A lysine at the rim of this site is its most distinctive feature: a long, positively charged side chain that a binder can pair with an acid, cover with an aromatic ring, or both. The target is the HTH arsR-type domain-containing protein from Paenibacillaceae; domains of this type are typically found in DNA-binding transcription regulators. Everything here, structures and outcomes alike, is computed, not measured.

Target: MDYRVDVTFEPRYELLSSLHTMICRKSHKKIDLSPAWVKDTLSRITPDFSSTLNDMDVDSDWKITYLLAYLCPEGASPEEFLAWLEEKTPGDLYELIAVYSQQFPKDMGQYRSRTLSVLSSWHEQYFRKLAPEVIEGLRSEAQTRAAELARQTELSVFIEKTTNGLTFLPKEGLEKLVLVPHYHFQPMNIIYHFGRITLCHYSARFYLGDETDFPPHDYRMLRALAEQSRLKILRFLSGGPRTFTEIVRHLQISKGITHDHVSKLRSGGFIRAHVDGETISEYSLRPEMLDVMHQKLVDYIVN
Starting binder: MTLAEFFDEFLDMFYSYSALNDFGPPDPDEIDKLIKSFAKKHGDDPFLYELKRQFFSIFNNVDGDDFDEALDDALEKLR

Predicted complex (target, then binder):
Amino acid sequence: MDYRVDVTFEPRYELLSSLHTMICRKSHKKIDLSPAWVKDTLSRITPDFSSTLNDMDVDSDWKITYLLAYLCPEGASPEEFLAWLEEKTPGDLYELIAVYSQQFPKDMGQYRSRTLSVLSSWHEQYFRKLAPEVIEGLRSEAQTRAAELARQTELSVFIEKTTNGLTFLPKEGLEKLVLVPHYHFQPMNIIYHFGRITLCHYSARFYLGDETDFPPHDYRMLRALAEQSRLKILRFLSGGPRTFTEIVRHLQISKGITHDHVSKLRSGGFIRAHVDGETISEYSLRPEMLDVMHQKLVDYIVN
Amino acid sequence: MTLAEFFDEFLDMFYSYSALNDFGPPDPDEIDKLIKSFAKKHGDDPFLYELKRQFFSIFNNVDGDDFDEALDDALEKLR
């Protein structure tokens, strides 16, 4: 049984993605905005709130917040989302979540109170001051992809193009894949599986800096190829799909170094990840991306 | 089987679940599930306590690109 695909965007999703980027400290060296954005942003919020954010992590409770943002009525502003969440009792939240998950916050009342407090503070001190071009660009991206989806007969091609190389394997019970563009966590994706739905907040590959720059995403693609081990991985994948463990054995280097190489090839779009719920079953080569990289270089240098 | 070999085999399982920054880091509950699944595979191995202690010491205290390197280093020190 195949799942349906939706593309959508509401500003509340970027409220979550921007906060996600701040609290996901393990990723700060990998984001397009760089650790400089983290440092600058922390300098502009109150010290008490900065301390609160430093104690937060991307955890199972935070994952639930993405589900609640999805379940909030279409068209709700960030303020209306927060009001909607405030109206829910802990029991209401249990009922909403239970349709999609058997995992719940250990203390629903505390989760609700803390989530409302943190999201309200982040909205007031950071998100509502965000350059309008970010939200406008994300809305335009979603509208463009939704229009393409409406005309598309090859769903897997659309998904891989939109997500830069993800394939979501059919699973019994999976009914819908929801694609949401984001800006702050680029180039990475945020993928949460809730049984009957998968939420994929994909990198919009969207740059608001100097127009004369080779865009950071395109530069990342170029740099992904400039390493011997990564070229060997690509060659190994030309023979068919491979697991992470098979790649490690082929390279005969550490798992940590292999993971770094695979991550860079994924963010560059040169390899396909076969997503099975919340795990990757295999990787495969996207050879067409070599032609894409060539064309991006020609366009930038010659045109 | 040595502690190093035990830890190394756990990392195979770990990296199949968290091979992607695309999903964000696994949370402590997901790590506990991975350890329980690994324990079922190996029974009541006396190395399980030490594995859990070493892994969570790194997971809780090391961020960013340093995390993968710290796991590699921990494995090398066990060898």

That lysine is the target's Lys255. In the starting model, the binder's Asp8 and Asp12 form salt bridges with it, and Tyr15 lies against it. Further along, binder Asp22 pairs with the target's Arg266, while Phe59 and Val62 bond to target Lys26 through their backbones. Each mutant below is compared with the working design, meaning the best one so far.

Q: Does predicted binding rise after Y15M (helix 1), E30P (helix 2) and D63N (a loop) are made together?

A: No, it is predicted to fall, and by a lot, so the working design stays as it was. Tyr15 rests against the target's Phe244, Lys255 and His259; Glu30 sits near Glu278, a like charge; Asp63 only grazes Lys26. The mutant has no pose reliable enough to show what replaces these contacts. Losing the aromatic ring at 15 may hurt, but the three replacements can't be separated.

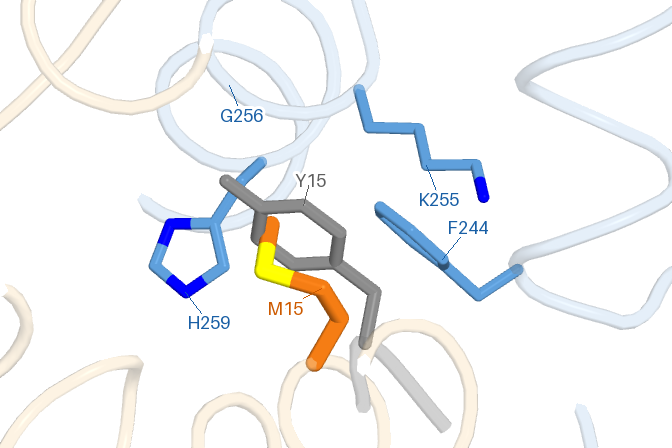
Y15M in close-up, with the old side chain gray, the new one orange, and the target's Phe244, Lys255, Gly256 and His259 blue. Each close-up shows one of several predicted models, with close polar atoms joined by dashes; only those that persist from model to model count as bonds in the text.

Q: What is the effect of D29H, on helix 2, on the binder's predicted affinity for the target?

A: No discernible effect is predicted, and Asp29 stays. Asp29 forms a salt bridge with the target's Lys106. His29 gives that up, settling against Ser60 and hydrogen bonding to Gln103. One polar partnership is swapped for another, which may be why the result is level.

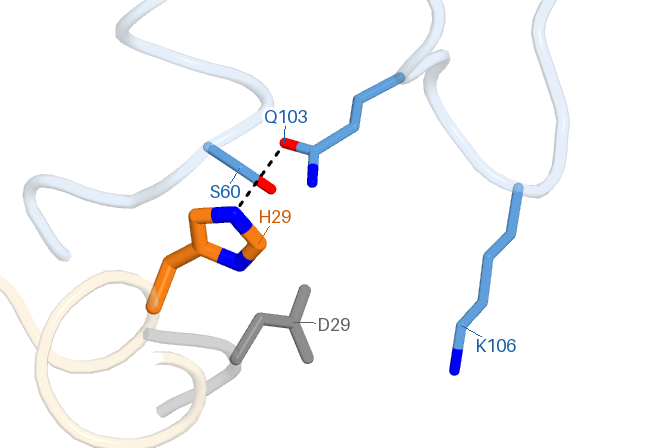
D29H, shown with the target's Ser60, Gln103 and Lys106.

Q: I'm deciding whether to order the E30K variant. Is it expected to bind better or worse than the working design?

A: Neither; it's predicted to be about the same, so Glu30 remains. Glu30 faces a like charge in the target's Glu278. Lys30 turns that into a salt bridge, but also comes close to the target's Lys63. The new attraction and the new repulsion may roughly cancel.

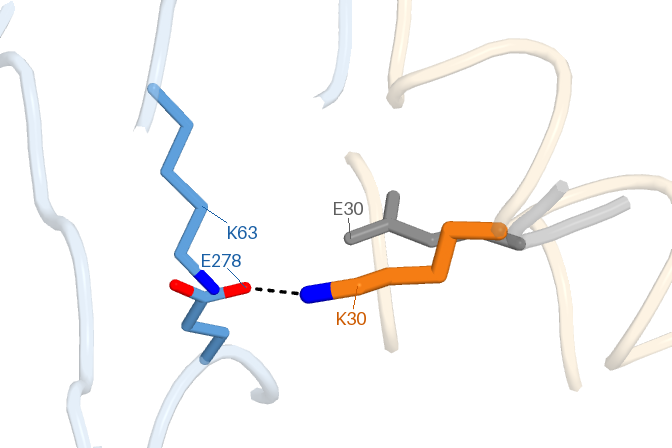
E30K, shown with the target's Lys63 and Glu278.

Q: Does the K33R variant, changed on helix 2, bind the target more tightly than the working design does?

A: Yes, more tightly, according to the prediction, and Arg33 is carried forward. Lys33 makes only slight contact with the target's Gln103, whereas Arg33 forms a salt bridge with Glu278. Both side chains are positively charged, so the likely gain is in reaching a partner, not in charge itself.

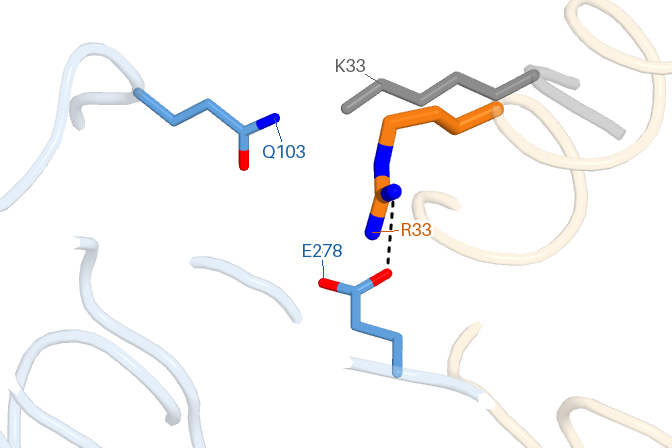
K33R, shown with the target's Gln103 and Glu278.

Q: Is predicted binding gained or reduced with G24D, in the loop after helix 1?

A: Reduced, so Gly24 stays. Gly24 lightly touches the target's Ser27 and Met188; Asp24 finds no lasting contact. Elsewhere, Asp12 gains contact with Thr245 and Asp27 a hydrogen bond to Ser60, but Asp29 loses its own bond to Ser60 and Phe59 loses its hold on Lys26. Those losses may outweigh the gains.

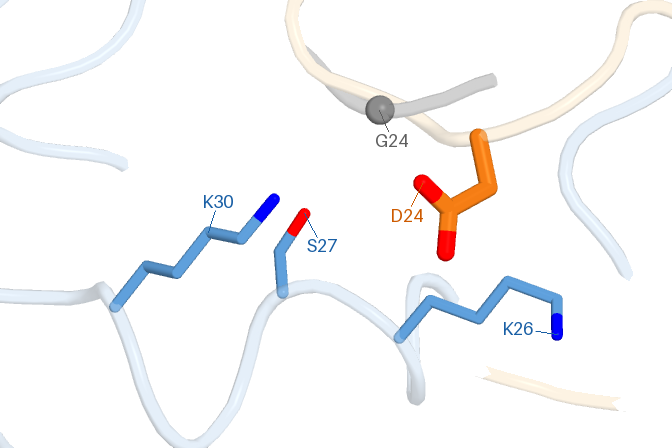
G24D, shown with the target's Lys26, Ser27 and Lys30.

Q: Does predicted binding rise after S16N (helix 1), P25D (loop) and D68N (helix 4) are made together?

A: Yes, it is predicted to rise, and all three are carried forward. Ser16 hydrogen bonds to the target's Ile280, while Asn16 makes only light contacts. Pro25 merely touches Lys26; Asp25 hydrogen bonds to Ser27 and to the backbone of Arg25, Lys26 and Ser27. Asn68 keeps Asp68's bond to His259 and adds one to Asp260. Nearby, Phe23 gains a backbone hydrogen bond to Lys30. An acid suits the basic stretch around Arg25 and Lys26, but no single replacement can claim the credit.

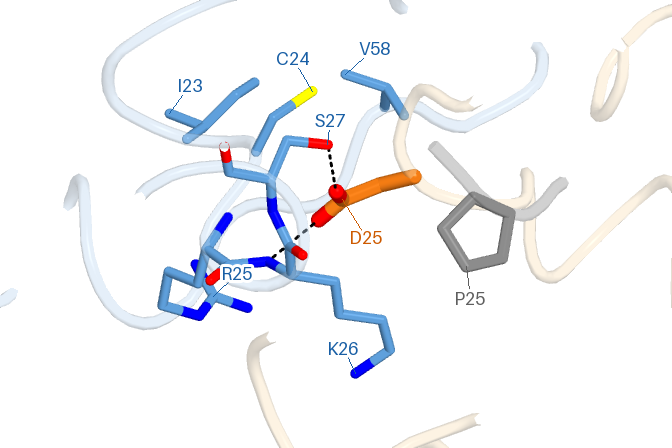
P25D, shown with the target's Ile23, Cys24, Arg25, Lys26, Ser27 and Val58.

Q: What is the effect of Y17F, on helix 1, on predicted affinity?

A: No discernible effect is predicted; Tyr17 stays. Tyr17 just brushes the target's Glu278, and Phe17 does little more, brushing Glu278 and Thr279. Small gains and losses elsewhere accompany the change. The ring's hydroxyl seems to contribute little here.

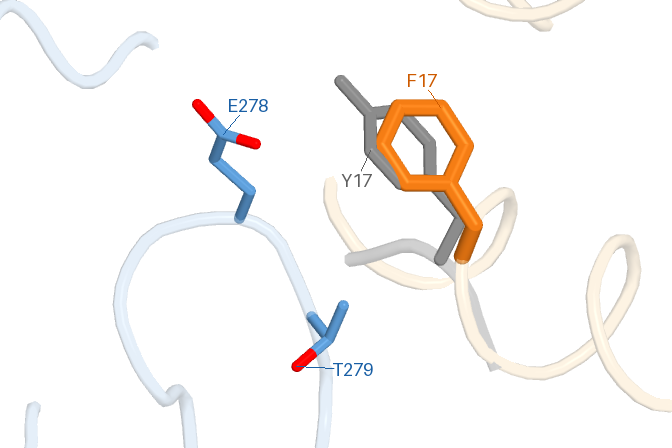
Y17F, shown with the target's Glu278 and Thr279.

Q: I'm deciding whether to order the variant with S18L (helix 1), D22L (loop) and F59D (helix 3). Is it expected to be better or worse?

A: Worse; predicted binding drops sharply, and none of the three is kept. Ser18 has no steady contact, and Leu18 only skims the target's His259. Asp22 has a salt bridge with Arg266 and hydrogen bonds to Asn189; Leu22 rests on Met188 and Asn189 instead. Asp59 loses all of Phe59's contact with Lys26 and Asp57. Phe23 also loses its backbone bond to Lys30. Leucine cannot answer Arg266's charge, a plausible part of the drop, though the replacements came as a set.

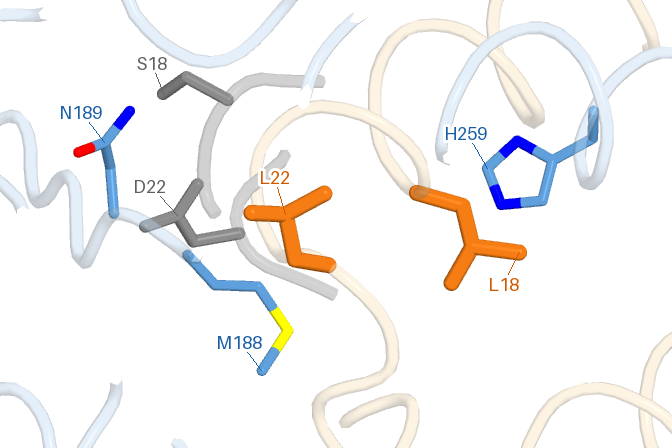
D22L and S18L, with the old binder laid onto the new pose, beside the target's Met188, Asn189 and His259.

Q: Does the F23Y variant, changed in the loop after helix 1, bind more tightly than the working design does?

A: No, far less tightly, by prediction, so Phe23 stays. Phe23 bonds to the target's Lys30 through its backbone and lies against His259, Val262, Ser263 and Arg266. Tyr23 loses the Lys30 bond and most of that surface, touching Met188 and hydrogen bonding to Arg266. Asp22 loses its contacts with Asn189 too. The added polar hydroxyl may be a poor fit for Phe23's place.

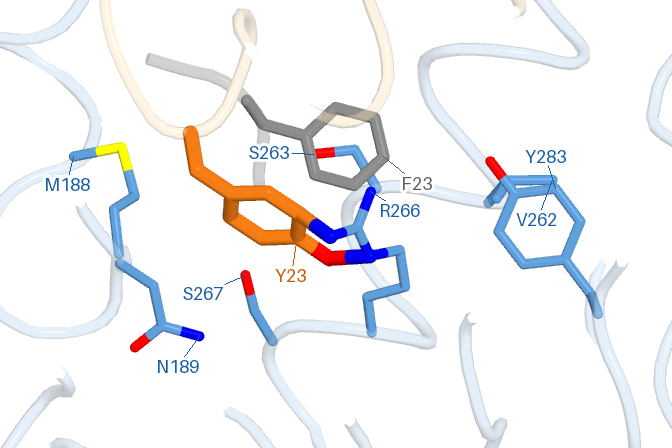
F23Y, shown with the target's Met188, Asn189, Val262, Ser263, Arg266, Ser267 and Tyr283.

Q: Is predicted binding gained or reduced with F23G at that same position?

A: Gained, and Gly23 is carried forward. It gives up all of Phe23's side-chain contacts but keeps the backbone bond to the target's Lys30. Asp12 now bonds to Thr245, Leu20 meets Ile191, and Asn21 bonds to Ile191's backbone, while Asp22 loses some contact with Asn189. The backbone bond may matter more here than the ring.

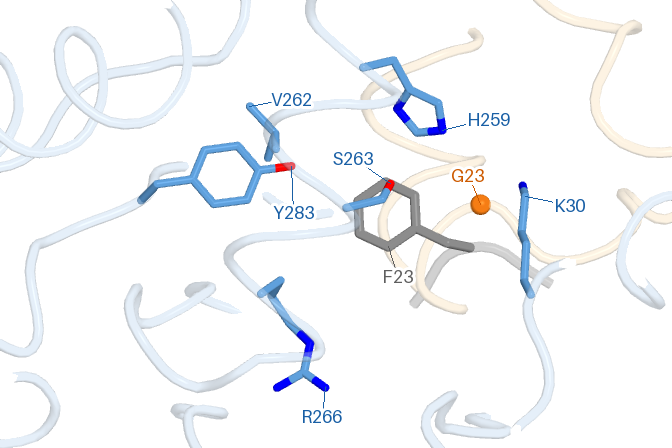
F23G, shown with the target's Lys30, His259, Val262, Ser263, Arg266 and Tyr283.

Q: Does predicted binding rise after Y15Q and A19F (helix 1) and P28Y (start of helix 2) are made together?

A: No, it is predicted to fall a long way, and the working design is unchanged. Tyr15 covers the target's Phe244, Lys255, Gly256 and His259; Ala19 touches Ile280; Pro28 sits against Asp57 and Asp59. The mutant's pose is too uncertain to read new contacts. Glutamine lacks tyrosine's aromatic ring, but the blame can't be divided among the three.

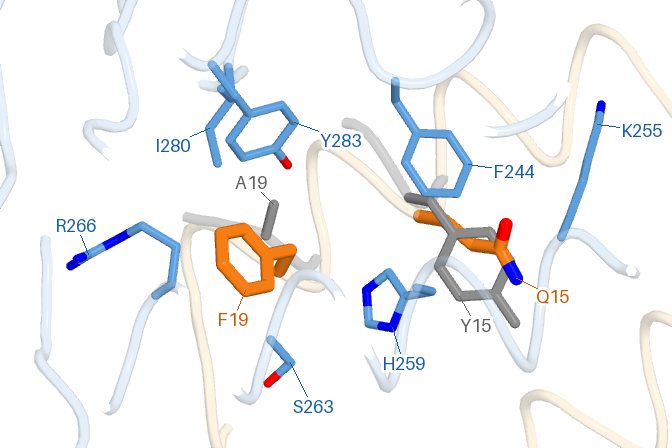
A19F and Y15Q, shown with the target's Phe244, Lys255, His259, Ser263, Arg266, Ile280 and Tyr283.

Q: What is the effect of G24I, in the loop, on predicted affinity?

A: Affinity is predicted to decrease sharply, so Gly24 stays. Ile24 actually gains neighbors: the target's His20, Val58, Phe185 and Ile190. Yet Ser18 loses its hydrogen bond to His259, and Asp22 loses its contact with Met188 and its bond to Asn189's backbone. The larger side chain may disturb its surroundings, though the contacts don't fully explain so large a drop.

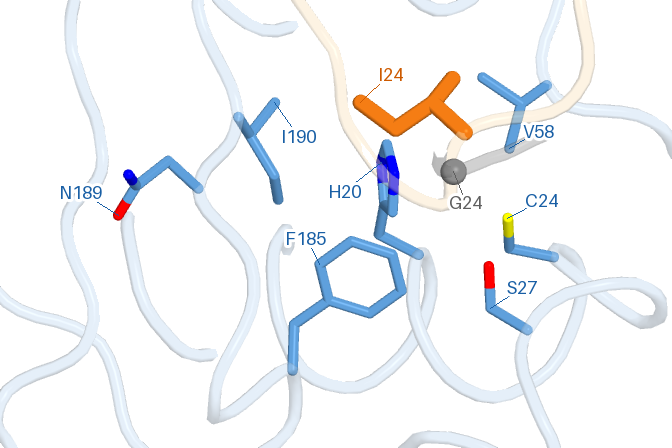
G24I, shown with the target's His20, Cys24, Ser27, Val58, Phe185, Asn189 and Ile190.

Q: I'm deciding whether to order the variant with D25T (loop), F59M (helix 3) and V62L (loop). Is it expected to be better or worse?

A: Worse, and by a wide margin in the prediction; none is kept. Asp25's hydrogen bonds to the target's Arg25, Lys26 and Ser27 vanish, leaving Thr25 touching only Lys26. Met59 keeps the backbone bond to Lys26 but not Phe59's side-chain contact, and Leu62 loses Val62's backbone bond to that lysine. Gly23 also loses Lys30. Threonine has no charge to offer this basic stretch, but the three effects remain tangled.

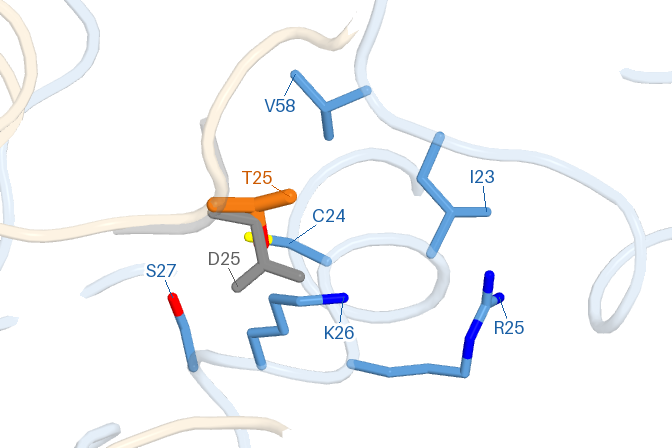
D25T, shown with the target's Ile23, Cys24, Arg25, Lys26, Ser27 and Val58.

Q: Does the D22P variant, changed in the loop, bind more tightly than the working design does?

A: No, far less tightly, by prediction, and Asp22 stays. Asp22 has a salt bridge with the target's Arg266 and a hydrogen bond to Asn189's backbone; Pro22 only touches Ser263. Gly23's bond to Lys30 goes as well. Proline's uncharged side chain cannot replace the acid's pairing with Arg266, a likely contributor.

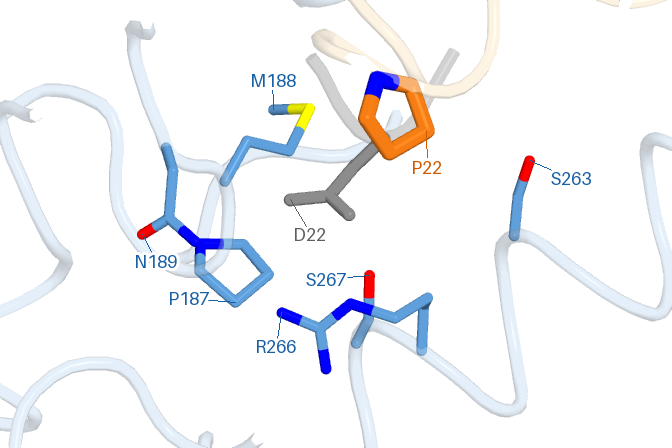
D22P, shown with the target's Pro187, Met188, Asn189, Ser263, Arg266 and Ser267.

The best design overall is therefore the F23G mutant, which also carries K33R, S16N, P25D and D68N. It is predicted to bind far better than the starting binder.

Final binder: MTLAEFFDEFLDMFYNYSALNDGGDPDPDEIDRLIKSFAKKHGDDPFLYELKRQFFSIFNNVDGDDFNEALDDALEKLR

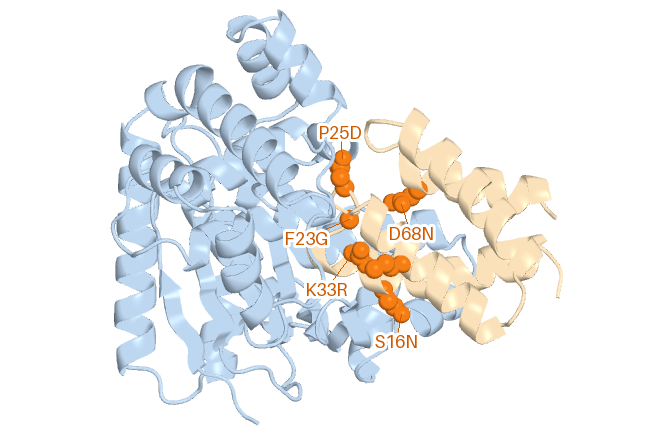
The whole final complex, target pale blue and binder pale orange, with side chains that differ from the start as orange spheres.

What does this target want from a binder? The predictions favor acids facing its basic residues: Asp8 and Asp12 at Lys255, Asp22 at Arg266, and Asp25 along Arg25 to Ser27. The case is clearest at 22, where proline alone is costly; the evidence at 25 comes only from grouped replacements. They also favor an aromatic at 15, over Lys255 and His259, and Phe59 against Lys26, again with grouped evidence. Arginine suits 33, where it can reach polar partners such as Ser60 and Gln103.

In the loop, glycine looks best at 23, where every mutant that lost the backbone bond to Lys30 fared far worse, and at 24, where both aspartate and isoleucine hurt. Positions 17 and 29 tolerated their single replacements, as did 30 with lysine. What to avoid is uncharged side chains at 22 and any side chain tried so far at 24. Whether any of these designs really binds remains unknown.